# Side-chain changes in a minibinder against an archaeal Translin family protein

This site on an archaeal Translin family protein poses a problem of mixed chemistry. Its helices display arginines and an aspartate beside a small hydrophobic patch, with a polar loop at one edge. A binder has to cover the nonpolar surface while providing partners for the charged and polar groups that it shields from water. All structures and binding effects described here were computed, and experiments might show otherwise.

Target sequence: MALELGMKEIEKTLMEKENQMDNVLAKSRTVVRSCSNAIKAIHAKDMKEAKKQLAEAEKGIAGIAKYSDEFPAQLNHILQEYAEARIVFSAVESGKILSFKEMKMGEIPYLNGLLDATGELKREMYEALRHGKKKDAEKYFGMMEMIYDELLPLRFSNAVLPEFRRKQDVARIQIEQARGELL

Starting binder sequence: NGPADAAENQRLINQAKVAIDEAIILFAAARDEDEAQGGRSEDLAILIRDLEAAIDNLYTAIDNLQAQPTERVRQQFIRTLDGAQAFLRRVQ

The predicted pose of the binder on its target:
């Protein structure tokens, strides 16, 4: 039997996929940096800069969204970082915790980003206490508790919802530490 | 197999949960120290990453043993648990 295995076509396809991955990774680093910068700006009370950095992250995500079927783990990673930053922004700006429907993303990045946001809300609570703003600190603590309590019933394996149980455990400890600081 | 194996599996899972609790406490402390140093300690970054992996690996080991409670999976669980416990002793 003569072998026509299609090796040239296979190599071309794999080379194209490798080039797409390199491009996705480069854009992902830019998105993560924008999300980090947004959170830093929120903590510095520069909400205009935070909004600008979030807009930059949104553009970067839009630029790679069409590769979601080919690179789902990488897209979920950056969406998780973006979800965290957007949730913290809304919590600080208006006291609102954004819902799943408002975020328009998959369950995994939303849920993990929401739990990651509890850590940034703890930081906001400590900064409020440092400046004598106990009412603000209690508000941020209440948001941490509401997030944790709402997510507490979710019990899924790591195959279905990776990292989530660890992040729940972390959030629980953060709430315990934060409660001690408010007393 | 049967009730004795189920009881042994539950004891192993309970030990893993204790290790997870210990690792989470160390993880939270390491993150606090890393933030206090401005994220500049490579040793803390490595410790934090290794603690995350240990916690996630223990949770996955629990999932696997619960899904397929065979002797082979139990032995893999024991190896994972022993490794995590040894790691936690070294970092404490």
């Amino acid at each position: 039997m003569a072998l026509e295995l299609g090796m040239k076509e296979i190599e071309k396809t794999l080379m194209e996929k490798e080039n797409q991955m390199d491009n996705v990774l480069a854009k992902s680093r830019t998105v993560v940096r924008s999300c980090s910068n947004a959170i830093k700006a929120i903590h510095a009370k520069d909400m205009k800069e935070a909004k600008k950095q979030l807009a930059e992250a949104e553009k970067g995500i839009a630029g790679i969204a069409k590769y979601s079927d080919e690179f789902p783990a990488q897209l979920n990673h950056i969406l998780q970082e973006y979800a965290e930053a957007r949730i913290v922004f809304s919590a600080v700006e208006s006291g609102k915790i954004l819902s799943f429907k408002e975020m328009k993303m998959g369950e995994i990045p939303y849920l993990n980003g929401l739990l990651d946001a509890t850590g940034e809300l703890k930081r906001e609570m400590y900064e409020a206490l440092r400046h004598g703003k106990k009412k603000d600190a209690e508000k941020y603590f209440g948001m941490m508790e509401m997030i944790y309590d709402e997510l507490l019933p979710l019990r899924f394996s790591n195959a279905v919802l990776p990292e989530f149980r660890r992040k729940q455990d972390v959030a629980r400890i953060q709430i315990e530490q934060a409660r001690g600081e408010l007393l | 197999n049967g009730p004795a194996d189920a009881a042994e599996n539950q004891r192993l899972i309970n030990q893993a949960k204790v290790a997870i609790d210990e690792a989470i406490i160390l993880f939270a402390a390491a993150r606090d120290e890393d933030e206090a140093q401005g994220g500049r300690s490579e040793d803390l970054a490595i410790l934090i990453r290794d603690l995350e992996a240990a916690i996630d690996n223990l949770y996955t080991a629990i999932d696997n043993l619960q899904a397929q409670p065979t002797e082979r999976v139990r032995q893999q669980f024991i190896r994972t648990l022993d490794g995590a416990q040894a790691f936690l002793r070294r970092v404490q």

In the starting model, helix 1 of the 92-residue binder placed I24 against target D169 and I173, and F27 against target V170. On helix 2, E52, I55 and D56 gathered around target R166, while Y59, T60 and D63 between them engaged target S157, N158, R165 and D169. Each variant was compared with the baseline, the best design up to that point. All changes were in the binder, and residues numbered above 100 belong to the target.

## 1. D21E

D21E, on helix 1, increased predicted affinity. The aspartate had made no persistent contact with the target, whereas the glutamate formed a salt bridge with target R172. The extra methylene probably brought the carboxylate within reach of the arginine. Binder I24 also gained contact with target R166, and E21 was carried forward.

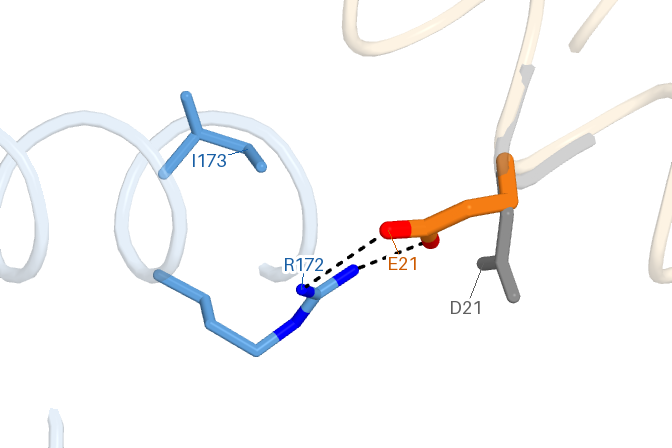
D21E beside target R172 and I173, with the old side chain in gray, the new one in orange and target residues in blue. Here and below, any dashes link polar atoms that lie close in one sampled model; the text follows the consensus of the predictions, so the two can differ.

## 2. D56P

The helix 2 variant D56P scored far below the baseline. D56 had lain against target R166, formed a salt bridge with it and made a backbone hydrogen bond with target N158. The variant yielded no reliable binding geometry. Proline lacks both the charge and the amide hydrogen that a helix uses, so it may have distorted the helix as well as removing these interactions.

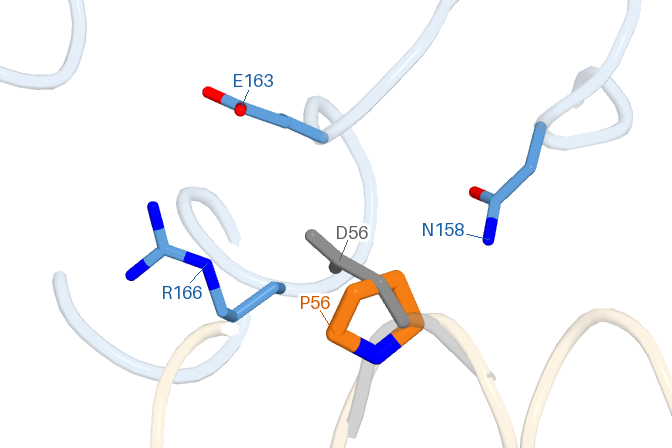
D56P with target N158, E163 and R166.

## 3. D63E

D63E, further along helix 2, was computed to be strongly unfavorable. Glutamate preserved the contact with target S157 and the hydrogen bond to the N158 backbone, and also rested against N158. However, the salt bridge with target R165 disappeared, as did the contact between binder I24 and target R166. The longer side chain apparently could not serve the loop and the arginine together.

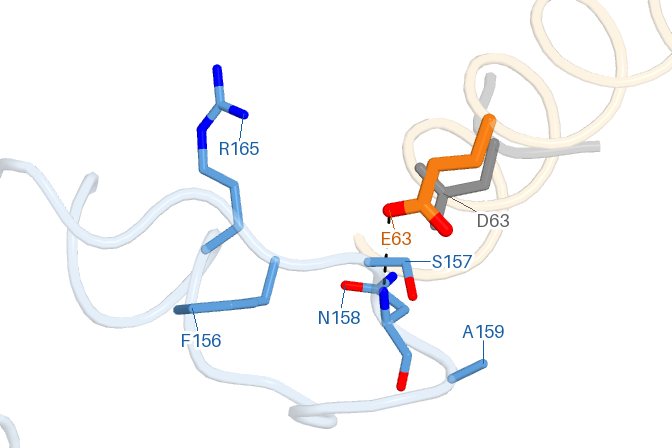
D63E with target F156, S157, N158, A159 and R165.

## 4. D63T

Predicted affinity fell sharply with D63T. The binder could not be placed with confidence, leaving no new contacts to inspect. Threonine is neutral and branched near the backbone, and was probably a poor substitute for a carboxylate that had linked target R165 to the N158 backbone.

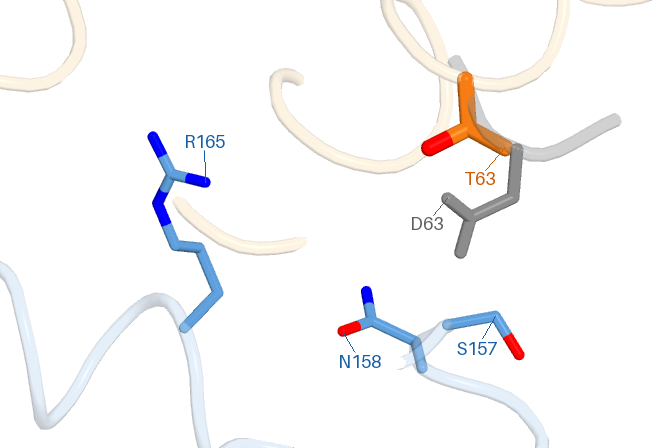
D63T near target S157, N158 and R165.

## 5. E52D

E52D, on helix 2, was expected to reduce affinity greatly. E52 had run alongside target R166 and formed a salt bridge with it, but the aspartate variant gave no dependable complex. Because the charge was conserved, the likelier causes were shorter reach and the weaker preference of aspartate for helices.

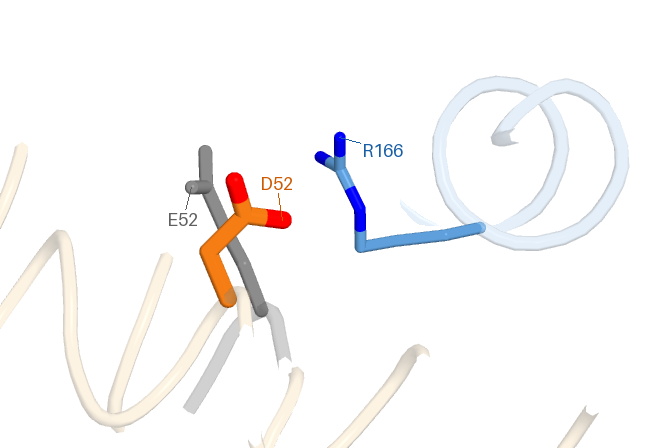
E52D next to target R166.

## 6. E35F

The helix 1 variant E35F scored about level with the baseline and was not retained. A salt bridge with target R123 gave way to packing of the phenyl ring against the same residue. Arginine can accommodate either a carboxylate or an aromatic face, and here the two seemed roughly interchangeable.

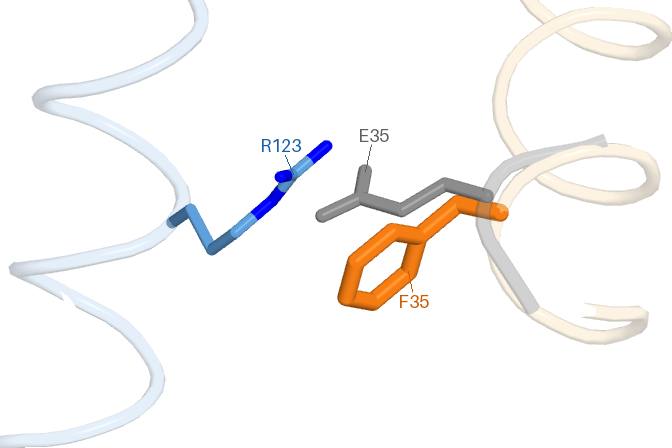
E35F beside target R123.

## 7. I24Y

I24Y, on helix 1, caused a large decrease in predicted affinity. Isoleucine had been nestled among target R166, D169 and I173, and with tyrosine no credible bound arrangement emerged. The large, rigid ring may not have fitted where binder and target approached so closely.

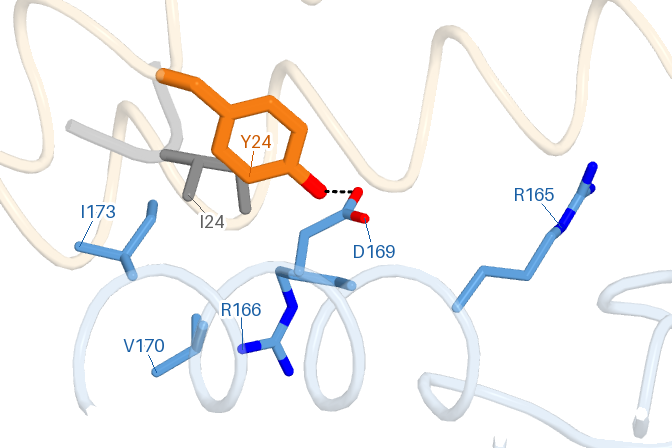
I24Y among target R165, R166, D169, V170 and I173.

## 8. Y59W

With Y59W on helix 2, the design scored far below the baseline. Tyrosine had laid its ring against target R165 and hydrogen-bonded to target D169. The placement of the variant was uncertain, but the bulkier indole, which has no hydroxyl, probably could not reproduce that pairing.

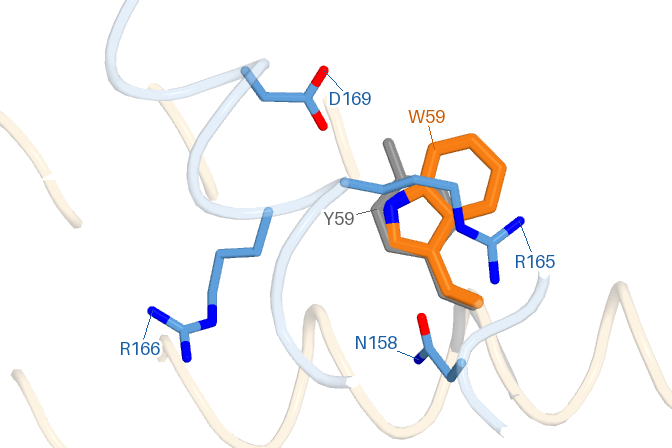
Y59W, superimposed on the earlier design's pose, with target N158, R165, R166 and D169.

## 9. D56Q

D56Q was highly unfavorable in the computation. A neutral amide removed the negative charge lying near target E163, but also the capacity for a salt bridge with target R166. No trustworthy complex was obtained. The interactions of the short aspartate with R166 and N158 presumably outweighed any repulsion from E163.

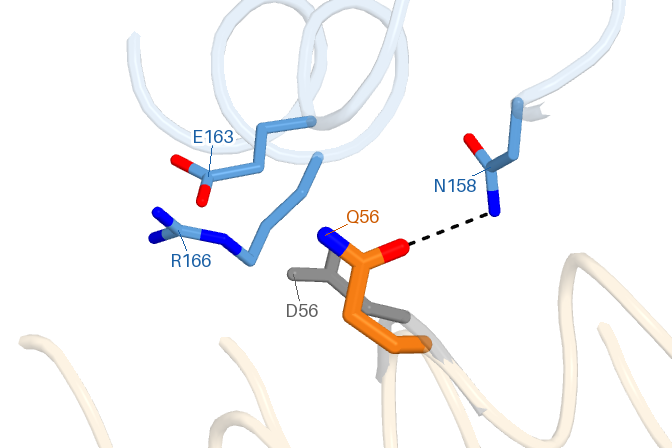
D56Q near target N158, E163 and R166.

## 10. A28V

A28V, on helix 1, was expected to enhance affinity. Alanine had only grazed target I173, whereas valine packed against both V170 and I173. Its added methyl groups probably covered more of the hydrophobic patch without burying any polar atom. The baseline became D21E+A28V.

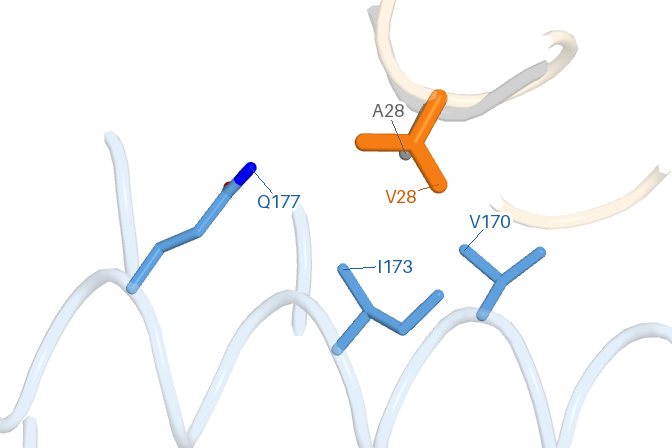
A28V facing target V170, I173 and Q177.

## 11. E52K

E52K left predicted affinity essentially unchanged, and E52 was kept. Lysine still lay against target R166, although the salt bridge had been replaced by neighboring positive charges. Taken with E52D, this suggested that a long, flexible side chain able to pack along the arginine mattered more here than its charge.

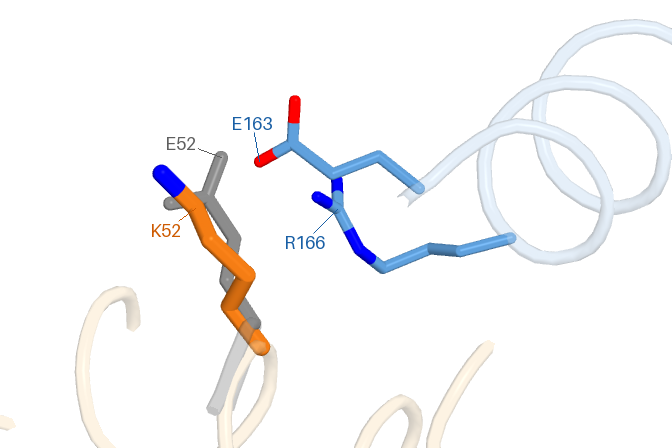
E52K with target E163 and R166.

## 12. E35D

E35D was computed to be roughly neutral and was not adopted. The shorter side chain lost the salt bridge with target R123 and found no other stable partner. Meanwhile, binder D32 gained a salt bridge with target K122. Either this compensated for the loss, or position 35 contributed little to begin with.

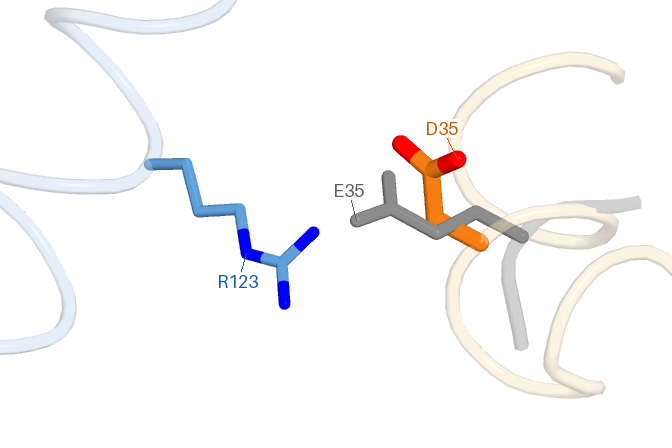
E35D near target R123.

## 13. E52W

Predicted affinity decreased steeply with E52W. Tryptophan gave up the salt bridge, but touched target R166 and K167, hydrogen-bonded to E163 and made a backbone hydrogen bond with R166. Neighboring contacts shifted as well: binder I24 lost target R166, binder Y59 gained it, and binder D56 altered its hydrogen bonding to N158 and no longer lay near E163. The bulky ring may have disturbed the arrangement around R166 in a way that its new contacts did not repay.

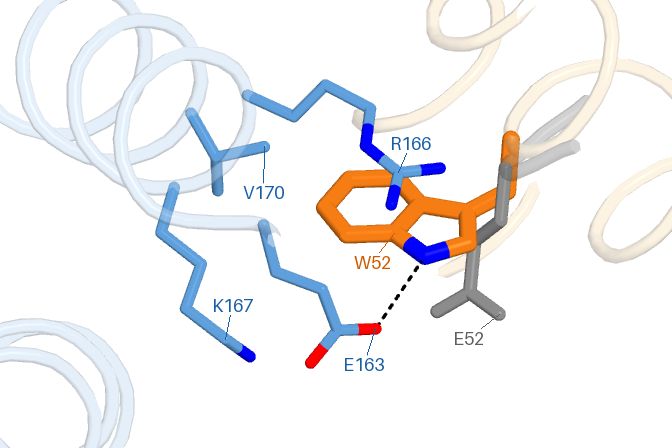
E52W among target E163, R166, K167 and V170.

## 14. I24K

The I24K variant scored far below the baseline. In that baseline, isoleucine touched target R166 and D169; with lysine, the binding mode could not be established. Although D169 offered a possible partner, a long cationic side chain was probably hard to accommodate in a tight space beside R166.

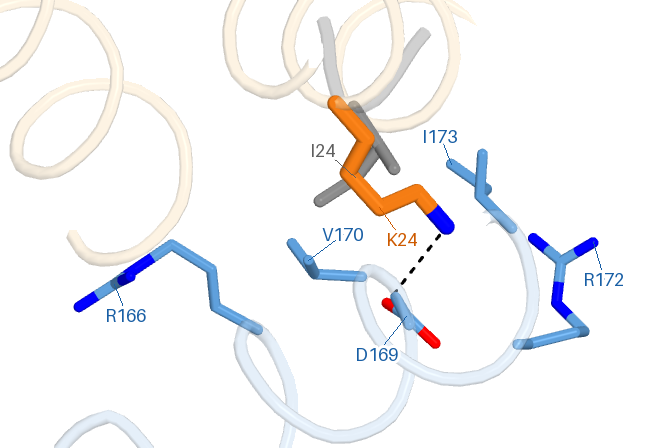
I24K with target R166, D169, V170, R172 and I173.

## 15. I24A

I24A was computed to be favorable. Alanine gave up the packing of isoleucine against target R166 and D169, and only brushed D169 and I173. Elsewhere, binder V28 gained contact with target Q174, and binder D32 formed a salt bridge with target K122. A small residue may have let helix 1 settle better against the target, consistent with the results for tyrosine and lysine. The baseline became D21E+I24A+A28V.

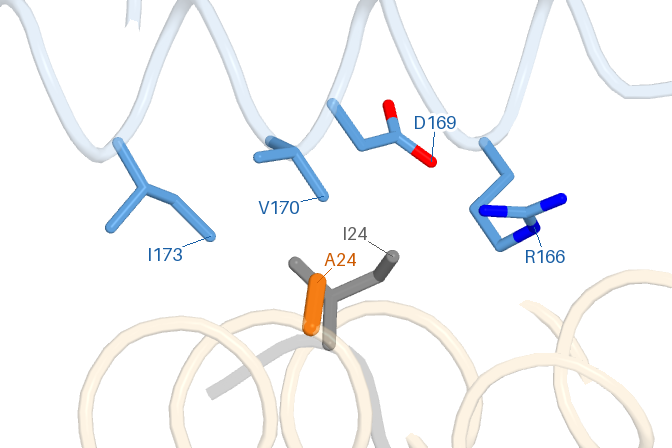
I24A facing target R166, D169, V170 and I173.

## 16. I20R

I20R, on helix 1, was expected to reduce affinity. Like isoleucine, arginine made only glancing contact with target D169, forming no salt bridge. Binder D56 and T60 lost their hydrogen bonds with target N158, binder D63 lost its packing against S157, and binder E35 came near the like-charged target E120. A looser hold on the loop could account for the result, although the local contacts did not explain how it arose.

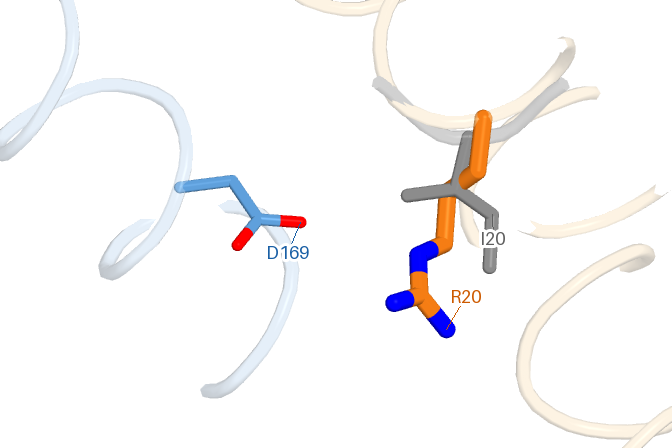
I20R beside target D169.

## 17. D32Q

D32Q, on helix 1, made no appreciable difference to predicted affinity, so D32 remained. The salt bridge with target K122 was exchanged for a hydrogen bond with target Q177, suggesting that either polar contact served about equally well.

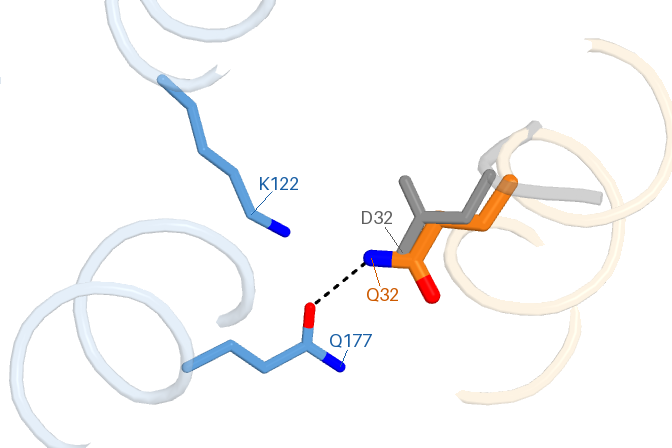
D32Q with target K122 and Q177.

## Final design and preferences of the site

The best design was D21E+I24A+A28V, which scored far above the starting binder and had a confidently predicted interface.

Final binder sequence: NGPADAAENQRLINQAKVAIEEAAILFVAARDEDEAQGGRSEDLAILIRDLEAAIDNLYTAIDNLQAQPTERVRQQFIRTLDGAQAFLRRVQ

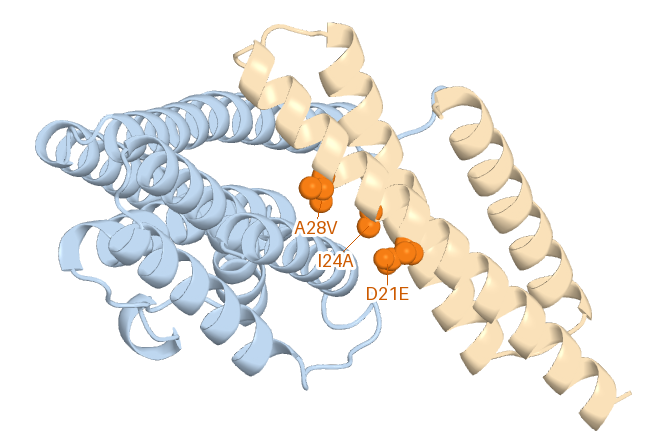
The final complex, with the target in pale blue, the binder in pale orange and side chains that differ from the start as orange spheres.

On binder helix 2, the predictions favored a precise polar arrangement: aspartate at 56 for target R166 and N158, tyrosine at 59 for R165 and D169, and aspartate at 63 for R165 and the adjacent loop. Position 52 suited a long, flexible side chain against R166, whether glutamate or lysine. Binder I55 and T60, like F27 on helix 1, also contacted the target but were not varied.

On helix 1, the predictions favored an acid at 21 long enough to reach target R172, a small residue at 24, and a compact hydrophobic side chain at 28 over V170 and I173. Positions 32 and 35 tolerated the alternatives tried. The models argued against tyrosine or lysine at 24, arginine at 20, tryptophan at 52, and loss of the aspartate at 56 or 63. Even the conservative changes E52D, Y59W and D63E carried large predicted penalties, suggesting that around target R165 and R166 a side chain needed a matching length and shape as well as suitable chemistry.